# Nanobody substitutions against a putative secreted glycosyl hydrolase

The starting design was a 126-residue nanobody (VHH), modelled against a putative secreted glycosyl hydrolase protein from Gammaproteobacteria, or possibly one domain of it. Every structure and every effect on binding was a computational judgement of the interface, and none was measured.

Target sequence: MADYTEGLANANRFEPGIITAGQPTAAQLEAAQAQGVKTVVNLRSDGEMKDFDEAALVKKTGMNYVHIPVAGPNDINEANARLLDEALVPGALPALVHCGSANRVGALIAYRARFIQHKNDHESMGLGIVAGLDPDGSLLDAVAQKIG

Starting design: EVQLVESGGGLVQPGGSLRLSCAASGRTSSIKLMAWYRQAPGKGRELVAGITRRYILLYADSVKGRFTISRDNAKNTLYLQMNSLRPEDTAVYYCAATPRRRISRDQLREGNYNYWGQGTLVTVSS

Modelled complex:
């Protein structure tokens, strides 16, 4: 059986039970449910989605749906990092965490690693990058300032 | 094109230290990610550590706390400081580099890089 992450935009097996990615298609979300995913965390902002009602689709499949809108660097903060951390408790795994390209996912993961998981700044930035944070983008610089 | 040349390998006793270097030449400004890999006799090549121009990405669990990856962007040189060496660290160590901006944890582990060095042998034995 093919892994649901095949063809998934910018997909990363970040940690056991946690996949980070860009925007999945509706078919990919259904495949994720079929392969045992329990939780979908969406970091895209409210006005960003146009193609389908992701919340309705995910809830129809029986997966938990968690929406943590991140529009820009100001939304990479302790409140949203705690919401992400709560969405990723062991009972909620396996989880798929996504935004448009995984960039914001990586950013929030870096912040969570630093301030919720109490890792040092270098390790936190590395975790963010392997989760999808663009190592040459402006969001990386903003996150580095917050956590360093 | 980019050329990578490793140096600093050798014979060392358990508990000892070595520092590996990898000099990059050619179109080095395009390089985004670099890593050290190692290959023990009869085994597959495995990731040791990866680094961007600014941030360490990860270490293999077997070397964390003992090895330190670093990079001098002005000299286009990648380093691996290897402390508390063990016989199981015996391997040929390879430098790798890619112009890709993004690379997943799986891609780091798989070693799909554009440029590779020839390797430098590290032997840890009493």
């Amino acid at each position: 059986m093919a892994d649901y992450t095949e063809g998934l935009a910018n997909a990363n097996r970040f940690e056991p039970g946690i996949i980070t990615a860009g925007q999945p298609t509706a078919a990919q979300l259904e495949a994720a449910q079929a392969q045992g995913v329990k939780t979908v965390v969406n970091l895209r902002s409210d006005g960003e989605m146009k193609d389908f009602d992701e919340a309705a689709l995910v809830k129809k499949t029986g997966m938990n749906y968690v929406h943590i809108p991140v529009a820009g660097p100001n939304d990479i903060n302790e409140a949203n990092a705690r919401l992400l951390d709560e969405a990723l408790v062991p009972g909620a795994l396996p989880a798929l965490v996504h935004c448009g390209s995984a960039n914001r996912v990586g950013a929030l993961i870096a912040y969570r690693a630093r301030f919720i998981q109490h890792k040092n700044d270098h390790e936190s930035m590395g975790l963010g990058i392997v989760a999808g944070l663009d190592p040459d983008g402006s969001l990386l610089d903003a996150v580095a300032q917050k956590i360093g | 094109e980019v050329q990578l040349v490793e140096s600093g390998g050798g014979l060392v006793q358990p508990g000892g230290s070595l520092r590996l270097s990898c000099a990059a030449s050619g179109r080095t400004s395009s390089i985004k990610l670099m890593a050290w890999y190692r290959q023990a006799p009869g085994k597959g090549r495995e990731l040791v550590a990866g680094i961007t121009r600014r941030y360490i990405l990860l270490y293999a669990d077997s070397v964390k706390g003992r090895f330190t990856i670093s990079r001098d962007n002005a000299k286009n040189t990648l380093y691996l400081q290897m402390n508390s060496l063990r016989p199981e660290d015996t391997a040929v160590y390879y430098c790798a580099a890619t112009p890709r901006r993004r690379i997943s944890r799986d891609q780091l582990r798989e070693g799909n890089y554009n440029y590779w060095g020839q390797g430098t042998l590290v032997t840890v034995s009493s």

Residues are numbered sequentially along each chain, without an antibody numbering scheme.

All three binding loops met the target. In CDR2, Tyr55 lay against the target's helical Met125, Ile129 and Leu140, while Thr52 touched Ile129 and Leu57 covered Ile129 and Val130. Beside this nonpolar patch, binder Arg54 formed a salt bridge with target Asp141, and Lys32 of CDR1 formed another with Asp136.

In CDR3, Arg101 paired with Asp134 and Asp136 of an acidic target loop, and Arg102 rested against Asp134 while hydrogen bonding to the Ser101 backbone. Binder Ser104, Arg105 and Asp106 lined a target strand, meeting Asn12, the Phe14 backbone and Arg13 respectively. Arg105 also reached target Val130.

## 1. Position 57

Glycine in place of Leu57 was flagged for a predicted affinity loss. The leucine had covered target Ile129 and Val130, and the candidate could not be placed reliably. Glycine has no side chain, so in this setting it probably gave up nonpolar contact without compensation. The starting design remained the running best.

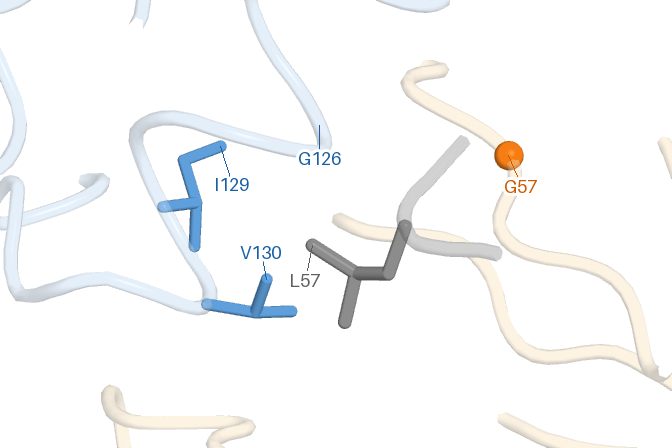
Glycine in place of Leu57, laid onto the earlier pose, with the old side chain gray, the new residue orange and target Gly126, Ile129 and Val130 blue. The close-ups each come from a single predicted structure, whose polar contacts are dashed; the text counts only contacts that most of the models share.

## 2. Position 106

The candidate with glutamate in place of Asp106, set against the running best, was predicted to bind about equally well. The longer acid still lay against target Arg13 but lost the salt bridge, suggesting that this pairing contributed little. The substitution was not kept.

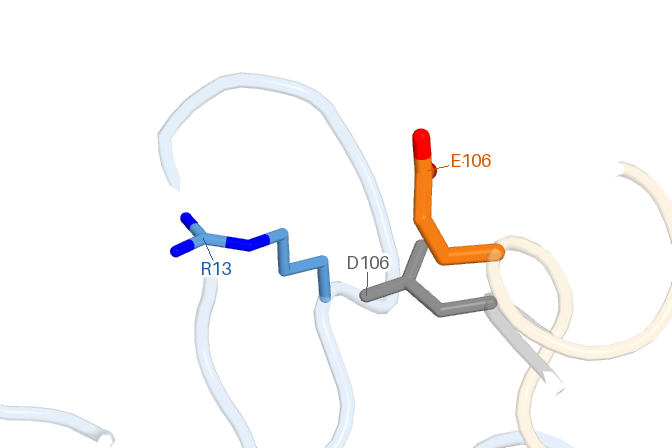
Glutamate in place of Asp106, beside target Arg13.

## 3. Positions 55, 56 and 106

Here leucine in place of both Tyr55 and Ile56, with lysine in place of Asp106, lowered computed binding. Tyr55 had covered the nonpolar patch, Ile56 had grazed target His122 and Gly126, and Asp106 had paired with Arg13. Losing the ring or setting lysine beside a like charge could have hurt, but no dependable pose emerged and the effects could not be separated.

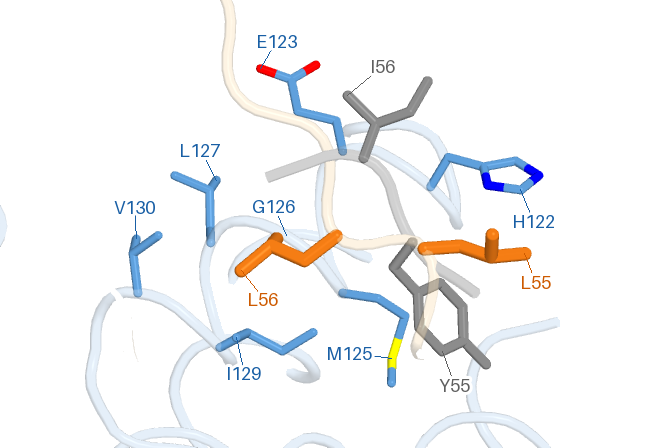
Leucine in place of Tyr55 and Ile56, laid onto the earlier pose near target His122, Met125, Gly126 and Ile129.

## 4. Position 55

When the binder took on glutamine in place of Tyr55, its predicted engagement was impaired. The candidate's placement was uncertain. With the rest of the starting loop unchanged, a flexible polar amide was probably a poor stand-in for the ring against target Met125, Ile129 and Leu140.

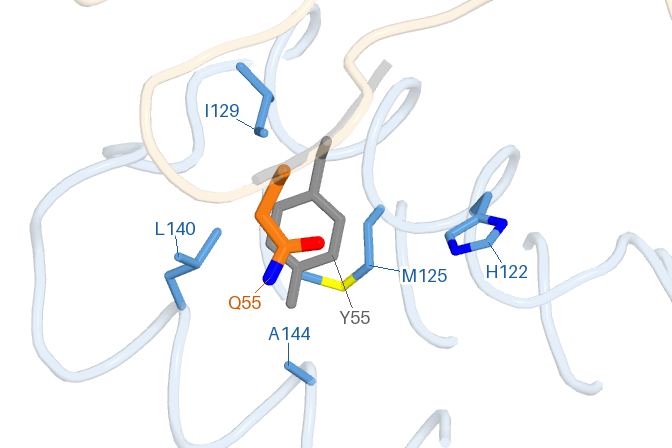
Glutamine in place of Tyr55, near target Met125, Ile129 and Leu140.

## 5. Positions 55 and 106

The candidate with glutamine in place of Tyr55 and leucine in place of Asp106 was expected to lose affinity. It lacked both the aromatic ring and the acid that had paired with target Arg13, and its pose was unresolved. Since the glutamine alone had already fared worse, the leucine's share was unknown.

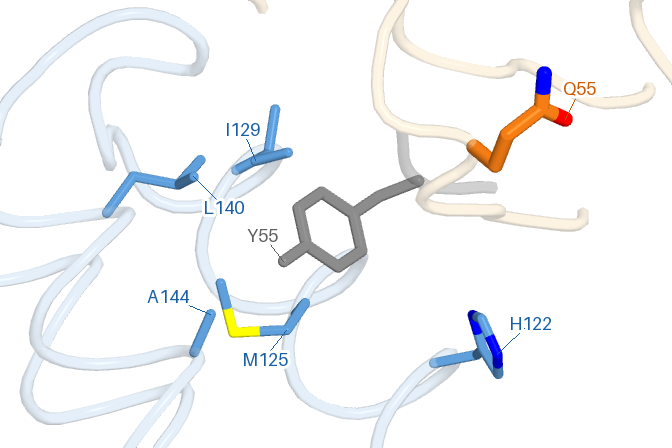
Glutamine in place of Tyr55, with target His122, Met125, Ile129, Leu140 and Ala144.

## 6. Positions 55 and 106

With glycine in place of Tyr55 and leucine in place of Asp106, the modelled interaction was undermined. Glycine left no side chain to cover target Met125, Ile129 and Leu140, and leucine offered Arg13 no countercharge. Either could have mattered, and the model was too uncertain to show new contacts.

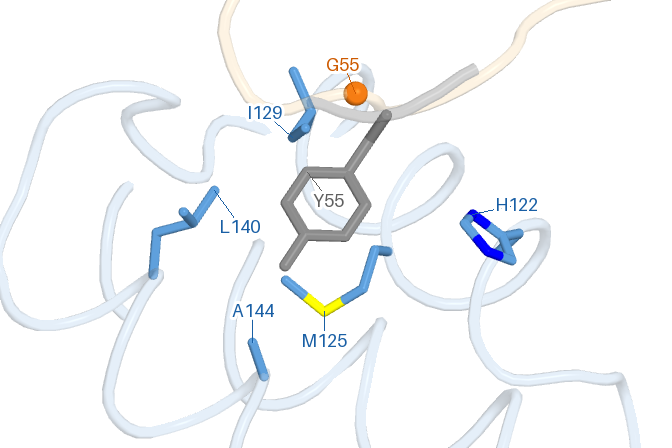
Glycine in place of Tyr55, laid onto the earlier pose near target Met125, Ile129 and Leu140.

## 7. Positions 32 and 55

Asparagine in place of Lys32, with glutamine in place of Tyr55, drew a computational flag for possible affinity loss. No trustworthy pose was found. Neutral asparagine could not keep the lysine's salt bridge with target Asp136, although the glutamine alone might have accounted for the decline.

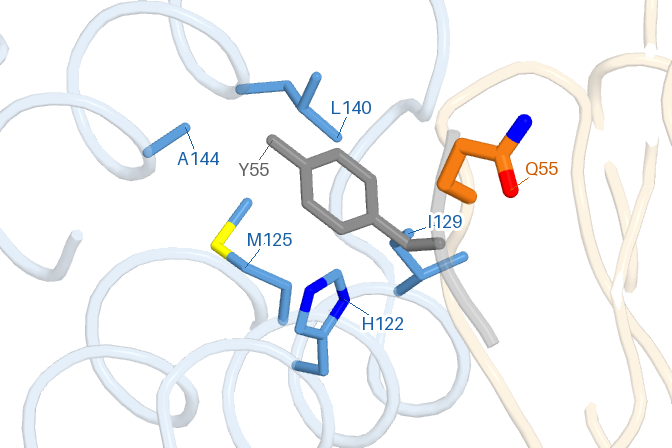
Glutamine in place of Tyr55, overlaid on the earlier pose beside target Met125, Ile129 and Leu140.

## 8. Position 54

The candidate with tyrosine in place of Arg54 was a weaker predicted binder than the running best. Arginine had paired with target Asp141, whereas the tyrosine's contacts could not be established. A bulky neutral ring may have suited this acidic region less than a flexible positive side chain. The starting design still stood.

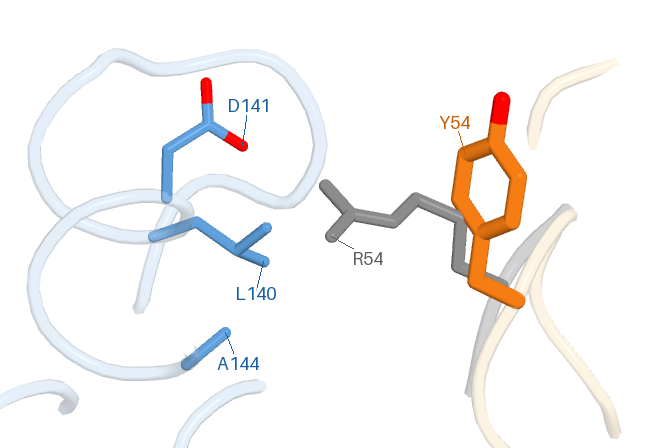
Tyrosine in place of Arg54, near target Leu140, Asp141 and Ala144.

## 9. Positions 32, 33 and 54

Here arginine in place of Lys32, phenylalanine in place of Leu33 and lysine in place of Arg54 raised predicted binding. Arg32 kept the salt bridge with target Asp136. Phe33 settled against target Pro135, whereas leucine had made no consistent contact, and Lys54 kept its charge but let go of Asp141. Elsewhere, binder Arg105 gained a salt bridge with target Glu15, and Leu57 left Val130.

Aromatic rings often sit well on proline, but no single substitution could be credited. All three entered the new running best.

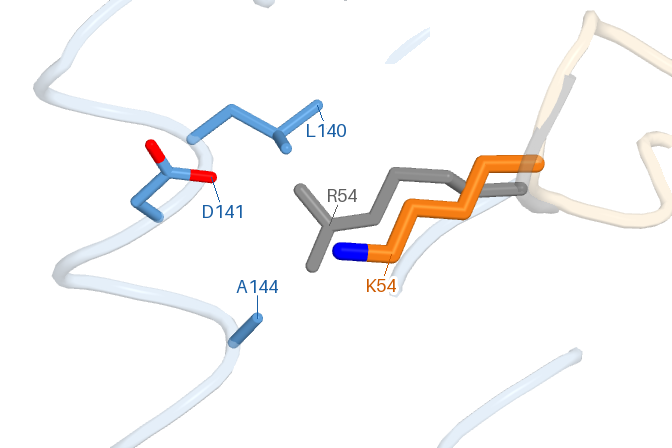
Lysine in place of Arg54, near target Leu140, Asp141 and Ala144.

## 10. Position 102

When the binder took on tyrosine in place of Arg102, its modelled engagement was severely impaired. The arginine had hydrogen bonded to the backbone of target Ser101 and Gly132, and the candidate found no convincing placement. Arginine can donate to several carbonyls at once, a role that tyrosine's single hydroxyl probably could not fill.

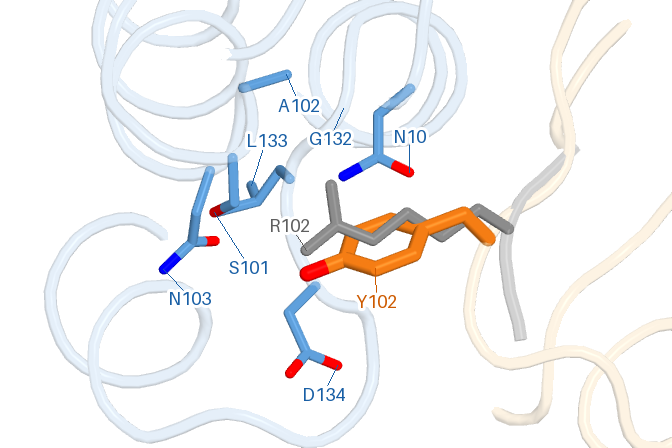
Tyrosine in place of Arg102, near target Ser101, Gly132 and Asp134.

## 11. Positions 32 and 106

The candidate with lysine in place of Arg32 and glycine in place of Asp106 was predicted to lose affinity. Arg32 had paired with target Asp136, while Asp106 by then only brushed Arg13. Lysine had made the same bridge earlier, so the contacts offered little explanation. Glycine may have loosened CDR3, but the pose was too uncertain to tell. Neither substitution was kept.

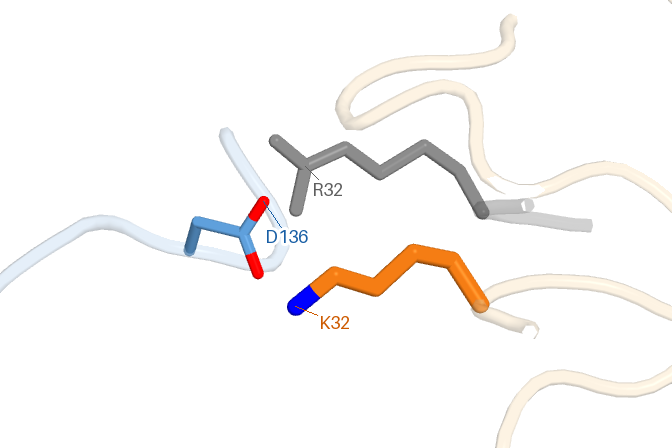
Lysine in place of Arg32, beside target Asp136.

## 12. Position 56

Owing to asparagine in place of Ile56, the predicted interaction was reinforced. Both residues only skimmed target His122 and Gly126, so the contacts did not explain the gain. A small polar residue may have suited the interface edge or the loop's turn better. This candidate became the running best.

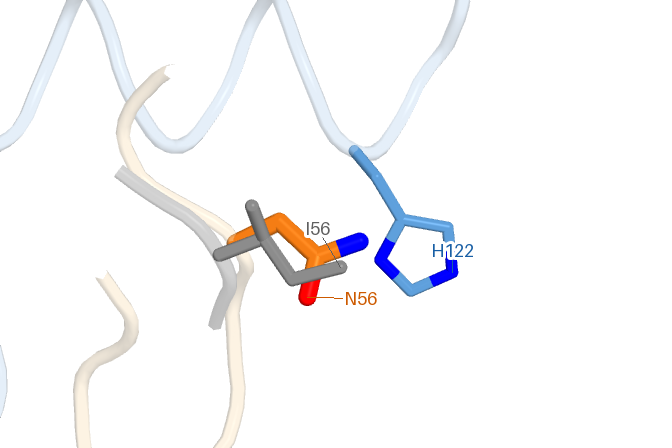
Asparagine in place of Ile56, beside target His122.

## 13. Positions 57, 102 and 105

Valine in place of Leu57, tyrosine in place of Arg102 and leucine in place of Arg105 were together flagged for a large predicted affinity loss. Leu57 had rested on target Gly126 and Ile129, and the arginines had held the target backbone at Ser101, Gly132 and Phe14. The candidate could not be positioned with confidence. Leucine's side chain cannot hydrogen bond, but Tyr102 alone had already caused a large drop, leaving the other two effects unknown.

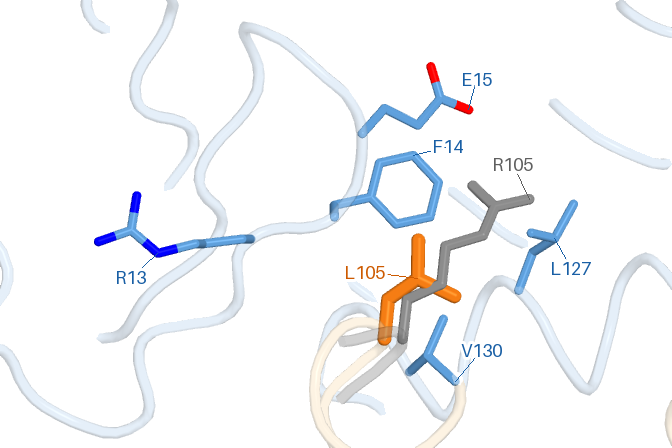
Leucine in place of Arg105, near target Phe14, Glu15 and Val130.

## 14. Position 57

The candidate with glycine in place of Leu57, set against the running best, was computed to be a weaker binder. Contact with target Gly126 and Ile129 gave way to a glancing touch on His122. Binder Thr52 moved from Ile129 to Pro135, Phe33 left Pro135, and Lys54 met Asp136. This shift toward the acidic loop apparently did not repay the lost packing, and the running best was unchanged.

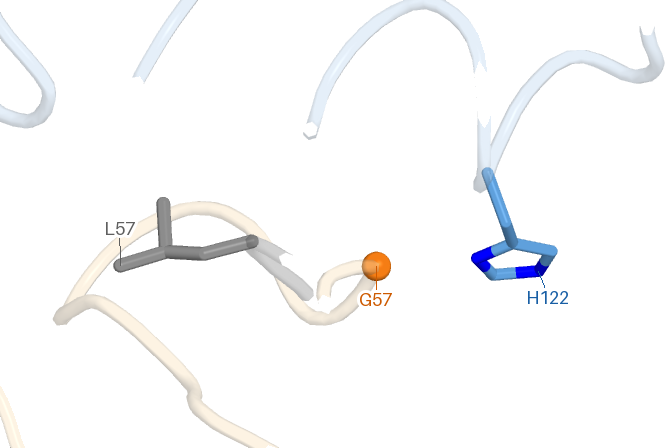
Glycine in place of Leu57 near target His122, with the old binder laid onto the new pose.

## 15. Positions 55 and 57

Here glutamine in place of Tyr55 and glycine in place of Leu57 greatly raised predicted binding. Gln55 kept none of the tyrosine's contacts, and Gly57 only grazed target His122. Binder Thr52, Phe33 and Lys54 changed contacts as in candidate 14, but Arg53 also gained a salt bridge with target Asp136, while Ser104 left Asn12.

Each substitution had fared worse alone, although glutamine was tried singly only on the starting design. Removing both bulky side chains may have let CDR2 settle more fully against the acidic loop. Both were kept.

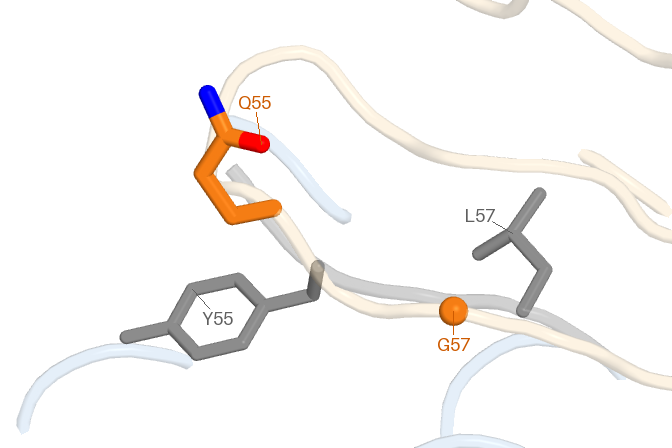
Glutamine in place of Tyr55 and glycine in place of Leu57, with the old binder laid onto the new pose.

## The final design and what the predictions favor

Candidate 15 was the overall best, with predicted binding far above the start. It differed by Arg32, Phe33, Lys54, Gln55, Asn56 and Gly57, and its interface was modelled with confidence.

Final design: EVQLVESGGGLVQPGGSLRLSCAASGRTSSIRFMAWYRQAPGKGRELVAGITRKQNGLYADSVKGRFTISRDNAKNTLYLQMNSLRPEDTAVYYCAATPRRRISRDQLREGNYNYWGQGTLVTVSS

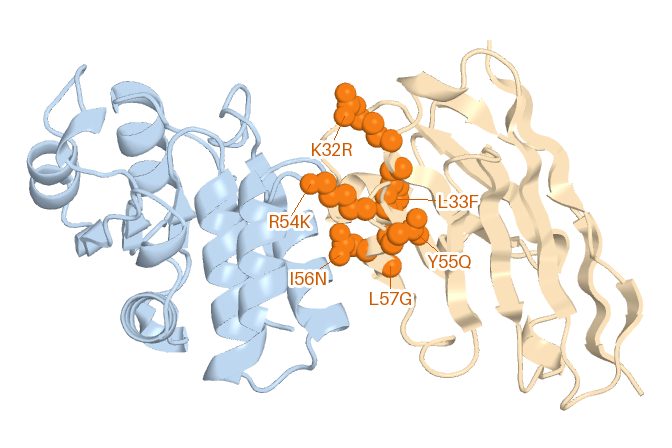
The final complex, with the target pale blue, the binder pale orange and side chains that differ from the start as orange spheres.

The predictions favor positive side chains facing this target's acids. Binder Arg32 and Arg53 paired with Asp136, Arg101 with Asp134, and framework Lys64 with Glu123. Lys54 paired with Asp141 and hydrogen bonded to the backbone of Asp136 and Gly137.

They also favor arginine against the target's backbone: Arg102 at Ser101 and Gly132 and, on less direct evidence, Arg105 at Phe14, beside Val130. Further packing came from binder Thr52 on Pro135, Asn56 on Ile129 and Leu58 on Gly126, with asparagine preferred to isoleucine at 56.

The predictions argue against tyrosine at binder position 54 and especially at 102, and against trimming 55 or 57 alone. Those two positions behaved as a pair: tyrosine with leucine covered the nonpolar patch, but glutamine with glycine, alongside the other retained substitutions, gave the strongest predicted binding.